Interviewer: The target is a CHCH domain-containing protein from Oomycota: MAEERKTVTLPDTDNTSLTCAARILAHECADANLEFMRCKQRDANPRACLVQGEKVTAAVLKTLREVETNCGETYAAYKQALKKSWHRIDETRKEQAALEQCWRQHKGYNQEQADN

The starting minibinder is: NIESFETRRSRERTIEAMEILQEFLKSGKLDAFLASLSPADKAWVLAVLIMFRNEGMEKGGLSPEETEEKKRIAEEILERLNR

Folding the sequences together gives this model.
């Protein structure tokens, strides 16, 4: 396999991949995101909030790797659809729903509506 | 469907993050904030902005007017991120 080491170690983080995973990332990383934003609100220094930034990094990469591992087929299909439509998201809602339904099923959200 | 796995808690946190970004824009701090982002920090900022640009957040308690304003601001910030 030509790209084994790259596939095993890092998820895709290009703009198309992030657009596809945006709702998943916003939900899964919400706590780390807000902690970082609140820190930056208090202290805009680029060197201040590094711990919070590393937590965001870890959450994003973990989530994206989990999407690739558990919903790789629907994720790839959605990425292709976005590219073909030049990111016209209204043309790709079917593929978006497929990826997000896979994610809901993987995490167990679908049956219980989470906590609200 | 924007609510397929969102919770009240995650919606509230996402809205607060967007409001902080709006404060940065209003106070003139946004460019410095964006320049300080690592690639991973940029990824989550993108995720939040894409949520408001593409998905709408009326079910988070935002009025249609608030939703449209946040969409406009998200578009502006996304343009700055691509510089």
């Amino acid at each position: 396999m030509a790209e084994e080491r790259k596939t095993v170690t890092l998820p895709d983080t290009d703009n198309t991949s992030l657009t596809c995973a945006a709702r998943i990332l916003a939900h899964e990383c919400a706590d780390a995101n807000l902690e970082f934003m609140r820190c930056k609100q208090r202290d805009a220094n680029p060197r201040a909030c590094l711990v919070q930034g590393e937590k965001v990094t870890a959450a994003v990469l973990k989530t994206l790797r989990e999407v690739e591992t558990n919903c790789g087929e629907t994720y790839a299909a959605y990425k292709q659809a976005l590219k073909k439509s030049w990111h016209r998201i209204d043309e790709t809602r079917k593929e978006q729903a497929a990826l997000e339904q896979c994610w809901r099923q993987h995490k167990g959200y679908n049956q219980e509506q989470a906590d609200n | 469907n924007i609510e397929s796995f969102e919770t009240r808690r995650s919606r509230e946190r996402t809205i607060e993050a967007m409001e902080i970004l709006q404060e940065f824009l209003k106070s003139g701090k946004l460019d410095a904030f964006l320049a300080s982002l690592s690639p991973a920090d940029k990824a989550w900022v993108l995720a939040v902005l894409i949520m408001f640009r593409n998905e709408g957040m009326e079910k988070g308690g935002l009025s249609p007017e608030e939703t449209e304003e946040k969409k406009r601001i998200a578009e502006e910030i996304l343009e700055r991120l691509n510089r």

Designer: All structures and binding effects here are predicted rather than measured.

Interviewer: The first variant changes binder glutamate 16 to tyrosine, isoleucine 20 to valine and phenylalanine 24 to tryptophan. Glu16 pairs with target Arg38, while the other two lie against target Gln41 and its neighbours. What happens?

Designer: It is predicted to bind far worse. Tyr16 hydrogen-bonds to target Gln41, but the salt bridge disappears, Val20 no longer reaches Arg38, and Trp24 shifts toward target Met37. The lost charge pair may matter, though the mutations are not separated.

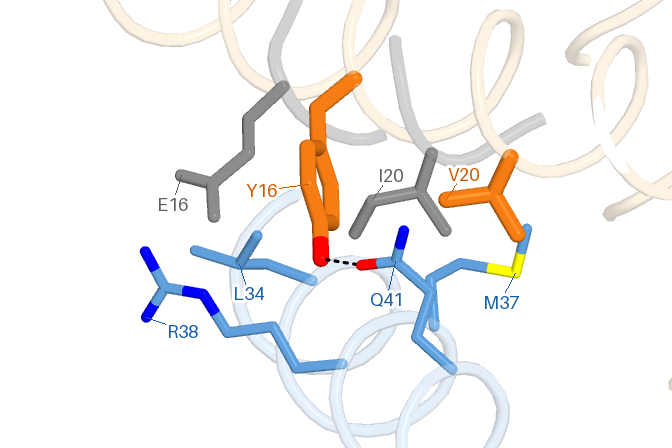
Glutamate 16 to tyrosine and isoleucine 20 to valine, with old side chains gray, new ones orange, and target Leu34, Met37, Arg38 and Gln41 blue. Throughout, dashed lines are the polar contacts of just the one model drawn; the discussion ignores those that don't recur across predictions.

Interviewer: What about leucine 46 to histidine, in the binder's third helix? The leucine rests on target Leu18.

Designer: That is predicted to be helpful, and the variant becomes the parent. His46 keeps Leu18, touches target Thr19 and hydrogen-bonds to target Asn15. The ring probably suits this partly polar patch by combining packing with hydrogen bonding.

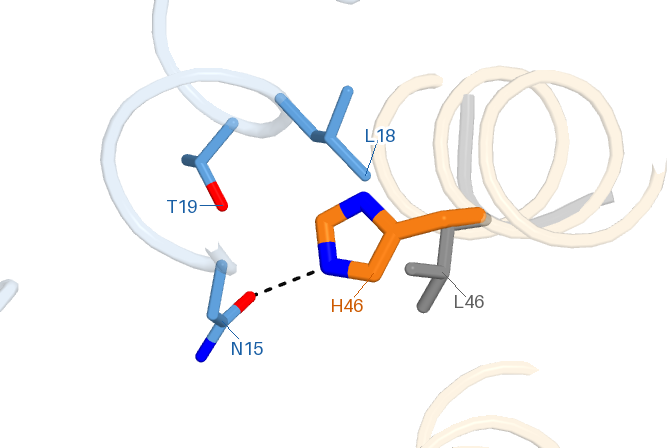
Leucine 46 to histidine, beside target Asn15, Leu18 and Thr19.

Interviewer: Next come arginine 8 to tyrosine, arginine 9 to tryptophan and methionine 51 to valine. Arg8 grazes the target's tail, Arg9 pairs with target Asp31, and Met51 meets target Arg23 and Ala26.

Designer: This is a much poorer predicted binder. Neither aromatic finds a firm contact, and Val51 trades Ala26 for target Ala22. Losing Arg9's salt bridge is one plausible cause.

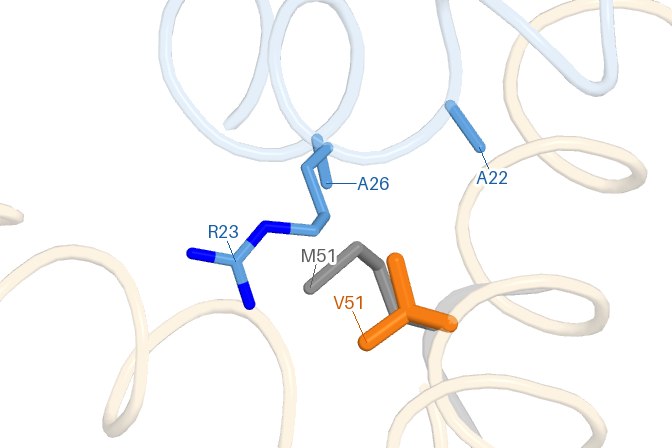
Methionine 51 to valine, near target Ala22, Arg23 and Ala26.

Interviewer: And isoleucine 50 to tyrosine? The isoleucine sits against target Thr19 and Ala22.

Designer: It is expected to be a weaker binder. Tyr50 leaves Ala22 for target Ile89, and binder Glu55 loses its hydrogen bond to target Gln96. The ring may be too bulky here.

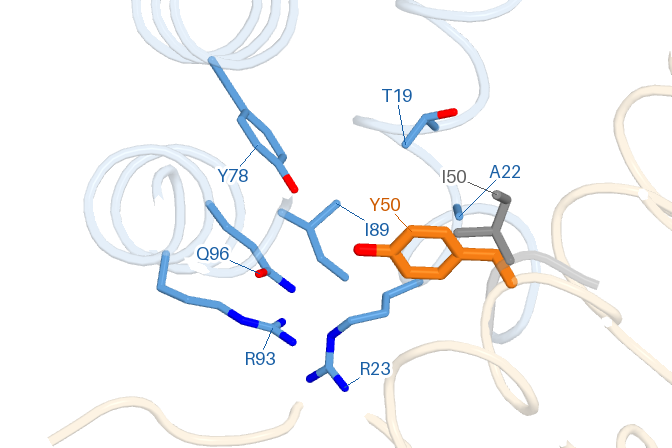
Isoleucine 50 to tyrosine, among target Thr19, Ala22, Ile89 and Gln96.

Interviewer: Consider glutamate 6 to phenylalanine, serine 36 to threonine and isoleucine 50 to glutamate. On the target, the originals respectively pair with Arg23, brush Lys40, and cover Thr19 and Ala22.

Designer: Together they are predicted to be harmful. Phe6 meets target Ala26 and His27, Thr36 touches target Pro46, and Glu50 hydrogen-bonds to Thr19. These gains may not repay losing a salt bridge and putting charge beside Ala22.

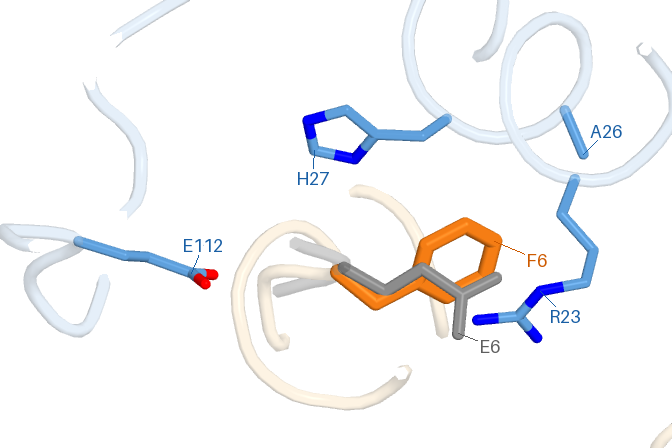
Glutamate 6 to phenylalanine, near target Arg23, Ala26 and His27.

Interviewer: How does alanine 17 to threonine fare? This first-helix alanine hardly reaches target Asn33, Leu34 and Met37.

Designer: The variant is predicted to bind better and is carried forward. Thr17 settles against Met37, probably filling space that alanine leaves open.

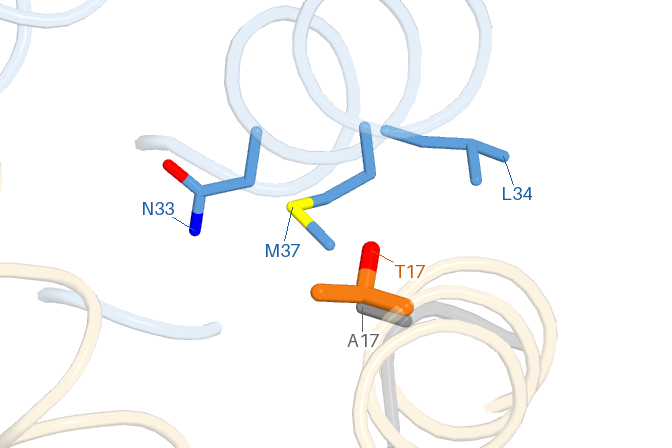
Alanine 17 to threonine, beside target Asn33, Leu34 and Met37.

Interviewer: Now phenylalanine 5 to tyrosine, arginine 13 to proline and glutamate 16 to threonine. Phe5, in a binder loop, nestles among target Ile24, His27, Trp103 and Tyr109. Arg13 pairs with target Asp31 and Glu35, and Glu16 with target Arg38.

Designer: A far weaker binder is expected. Tyr5 has no lasting contact, while Pro13 and Thr16 touch target Leu34 without the salt bridges. Proline may also distort the helix, so several causes are possible.

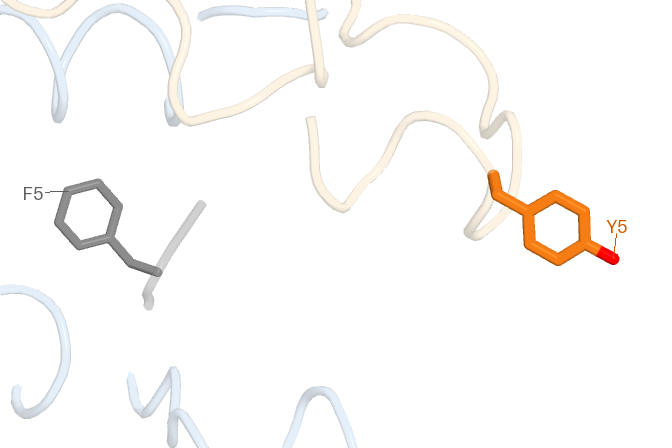
Phenylalanine 5 to tyrosine, with the old binder overlaid on the new pose and no target residue close enough to draw.

Interviewer: What of aspartate 41 to glutamate? The aspartate hydrogen-bonds to target Thr57.

Designer: It is predicted to be harmless, but the parent stays. Glu41 exchanges that bond for contact with target Phe36, apparently an even trade.

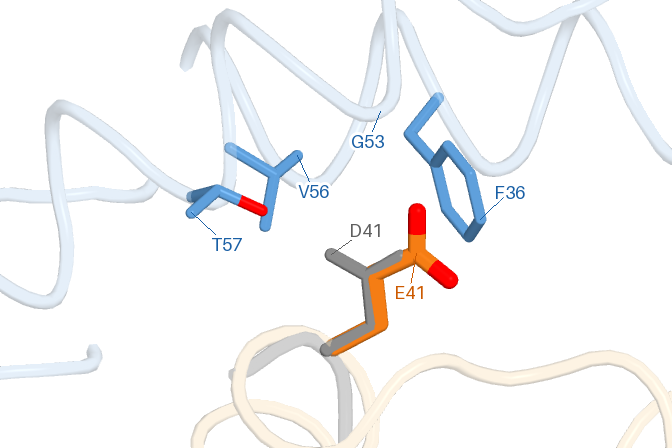
Aspartate 41 to glutamate, near target Phe36 and Thr57.

Interviewer: And glutamate 16 to aspartate, where the binder touches target Leu34 and pairs with Arg38?

Designer: Predicted binding is about the same, and the parent is unchanged. Asp16 keeps both contacts, suggesting that charge matters more than length.

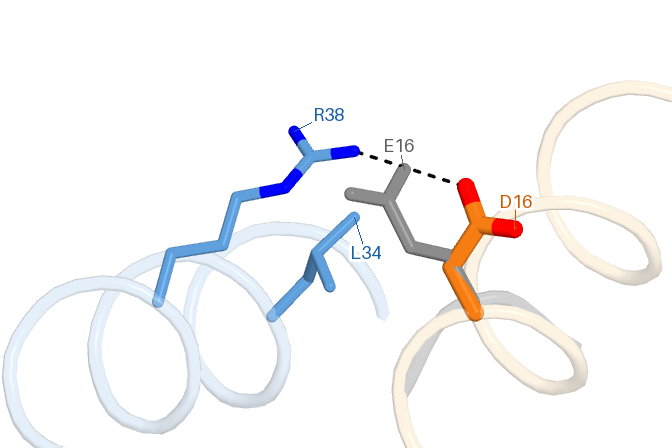
Glutamate 16 to aspartate, beside target Leu34 and Arg38.

Interviewer: Take glutamate 6 to phenylalanine, threonine 17 to serine and asparagine 54 to glutamine. Their present target partners are, respectively, Arg23, Met37, and Ile89 together with Arg93.

Designer: This variant is predicted to bind worse. Gln54 moves to target Arg23 and Gln96, giving up a backbone hydrogen bond to Arg93. Phe6 touches Arg23 without pairing charges, and Ser17 only skims Met37. Any of these losses could contribute.

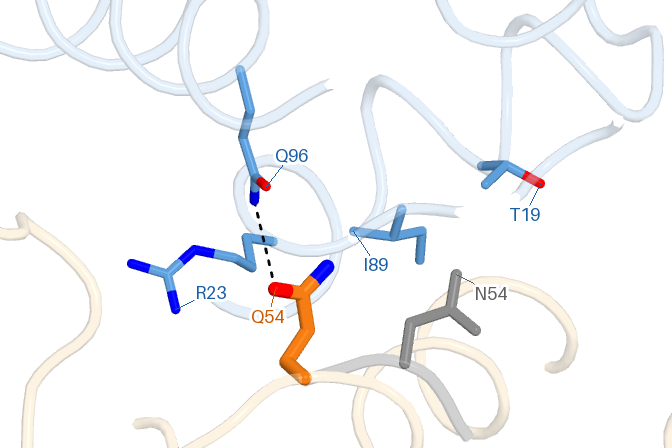
Asparagine 54 to glutamine, near target Arg23, Ile89 and Gln96.

Interviewer: What about glutamate 6 to arginine, serine 10 to glutamine and glutamate 55 to arginine? The glutamates pair with target Arg23 and Arg93, and Ser10 hydrogen-bonds to target His27.

Designer: The result is a poorer predicted binder. Gln10 bonds to His27's backbone, but Arg6 lies near Arg23 and Arg55 has no settled partner. Repulsion from the target's arginines is a likely factor.

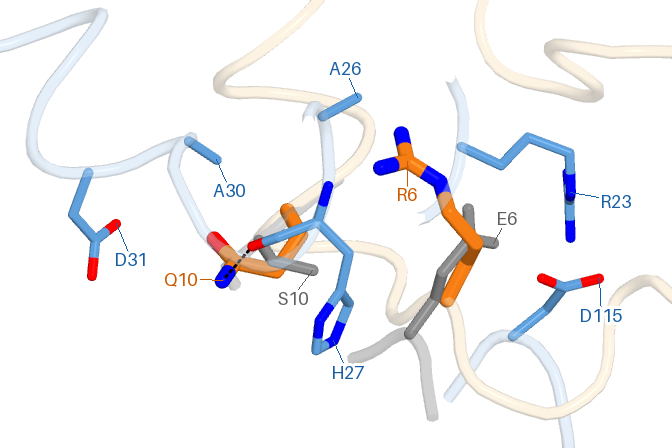
Serine 10 to glutamine and glutamate 6 to arginine, near target Arg23, His27 and Ala30.

Interviewer: And glutamate 55 to methionine alone? Besides pairing with target Arg93, Glu55 bonds to Gln96 and leans on Arg23.

Designer: That is predicted to be harmful. Met55 retains only the Arg23 contact, so packing seems unable to replace the carboxylate's polar interactions.

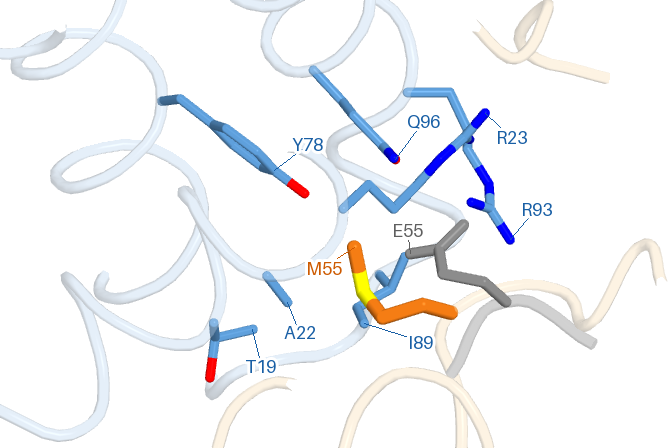
Glutamate 55 to methionine, among target Arg23, Arg93 and Gln96.

Interviewer: Next are glutamate 16 to leucine, phenylalanine 24 to methionine and tryptophan 44 to tyrosine. Glu16 pairs with target Arg38, Phe24 covers target Met37, Lys40 and Gln41, and Trp44 contacts a patch including target Phe36, Met37 and Val60.

Designer: This is expected to be a weaker binder. Tyr44 shifts to bond with the backbone of target Ala26, Leu16 loses the salt bridge, and Met24 makes only glancing contact. The first-helix losses may outweigh the new bond.

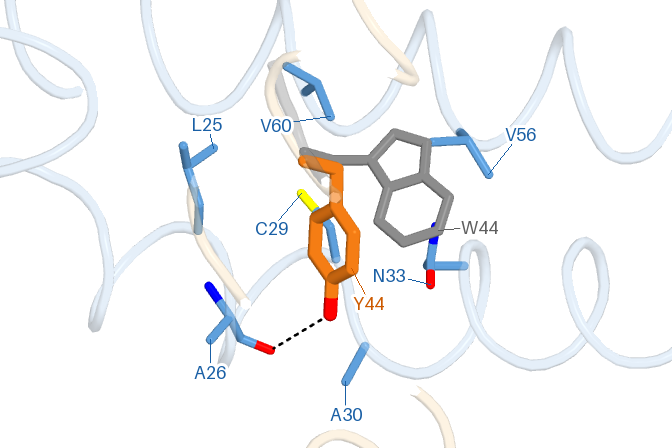
Tryptophan 44 to tyrosine, near target Leu25, Ala26, Asn33 and Val60.

Interviewer: How about phenylalanine 5 to arginine, in the pocket lined by target Ile24, His27, Trp103 and Tyr109?

Designer: It is predicted to bind worse. Arg5 finds no stable contact. A positive side chain probably suits neither that lining nor nearby target Arg23 and Arg104.

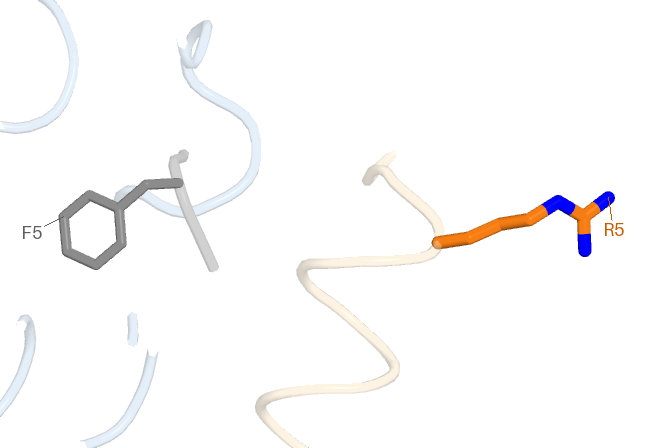
Phenylalanine 5 to arginine, with the old binder overlaid on the new pose and no target residue near enough to show.

Interviewer: Consider aspartate 41 to glutamate, tryptophan 44 to alanine and methionine 51 to valine. Asp41 bonds to target Thr57, Trp44 covers the patch around target Phe36 and Val60, and Met51 touches target Ala22, Arg23 and Ala26.

Designer: This is expected to be a stronger binder, and it becomes the parent. Glu41 meets Phe36, Val51 keeps Ala22 and Arg23, and Ala44 scarcely reaches the target. Binder Ser36 gains a hydrogen bond to target Lys40, and Ile50 reaches target Leu18. Less bulk might let the helix seat better, but the contacts do not clearly explain the gain.

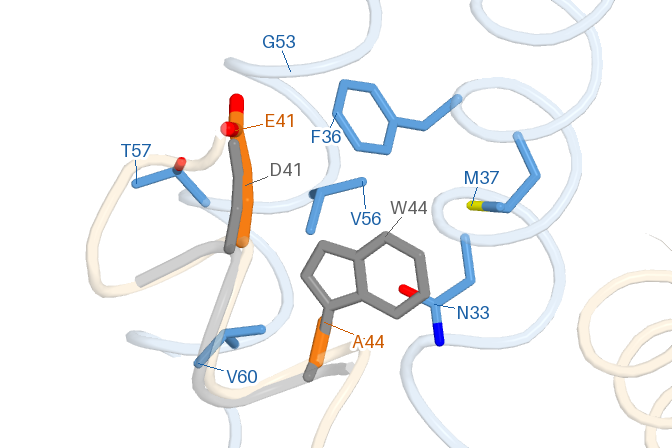
Tryptophan 44 to alanine and aspartate 41 to glutamate, near target Phe36, Met37, Thr57 and Val60.

Interviewer: Now glutamate 41 to glutamine, histidine 46 to phenylalanine and asparagine 54 to aspartate. Glu41 touches target Phe36, His46 bonds to target Asn15, and Asn54 contacts target Ile89 and Arg93.

Designer: The set is predicted to be about neutral and is not kept. Phe46 preserves packing without the hydrogen bond, and Asp54 keeps both partners. Gln41 adds a bond to the backbone of target Gly53, perhaps compensating.

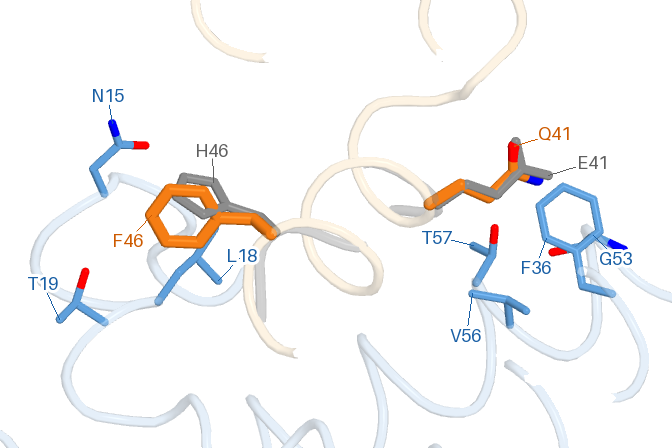
Glutamate 41 to glutamine and histidine 46 to phenylalanine, with target Asn15, Leu18, Phe36 and Gly53.

Interviewer: And isoleucine 50 to threonine, asparagine 54 to phenylalanine and glutamate 55 to aspartate? Ile50 touches target Leu18, Thr19 and Ala22, Asn54 meets target Ile89 and Arg93, and Glu55 engages target Arg23, Arg93 and Gln96.

Designer: Predicted binding hardly changes, so the parent stands. Thr50 keeps Thr19 and Ala22, Phe54 retains Ile89 and the backbone bond to Arg93, and Asp55 holds only the Arg93 salt bridge. Those may be the contacts that matter most here.

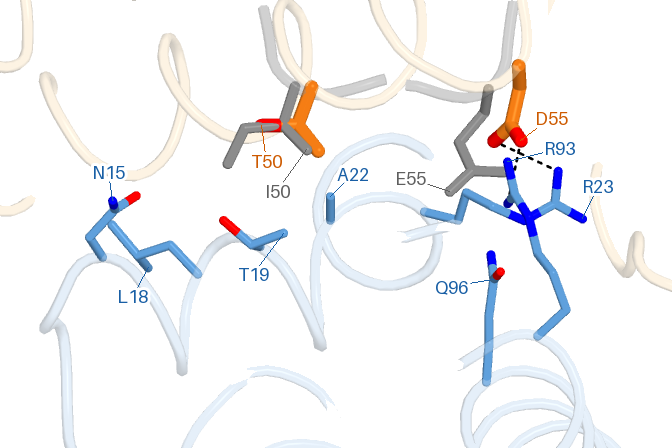
Isoleucine 50 to threonine and glutamate 55 to aspartate, near target Thr19, Ala22 and Arg93.

Interviewer: Which design comes out best overall?

Designer: The one carrying His46, Thr17, Glu41, Ala44 and Val51, a far better predicted binder than the start: NIESFETRRSRERTIETMEILQEFLKSGKLDAFLASLSPAEKAAVHAVLIVFRNEGMEKGGLSPEETEEKKRIAEEILERLNR

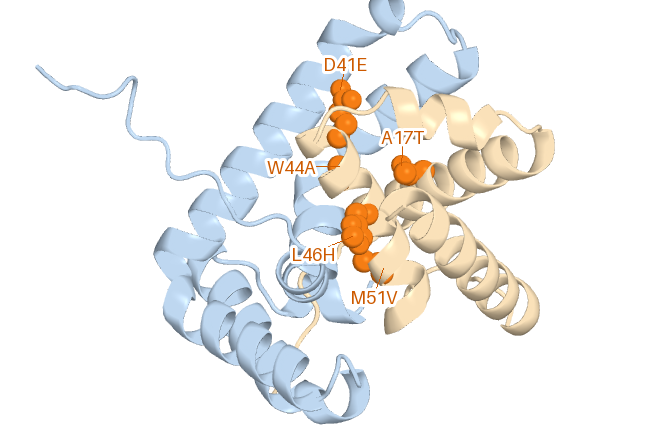
The final complex, with the target pale blue, the binder pale orange and side chains that differ from the start as orange spheres.

Interviewer: What does this target want from a binder?

Designer: The predictions favor phenylalanine at binder position 5, in the pocket by target Trp103, and complementary charges: acids at binder positions 6, 16 and 55 facing target Arg23, Arg38 and Arg93, and arginines at 9 and 13 facing target Asp31. Single mutations support Phe5 and Glu55 most directly, while the other charges rest mainly on combined changes.

They also favor binder Thr17 against target Met37, alongside hydrophobic Ile20 and Phe24, and binder His46 by target Asn15, although phenylalanine there is tolerated in combination. Small side chains at 44 and 51 are favored as a set with Glu41. The changes to avoid are tyrosine at 50, arginine at 5, and replacing salt-bridging acids with neutral or positive side chains.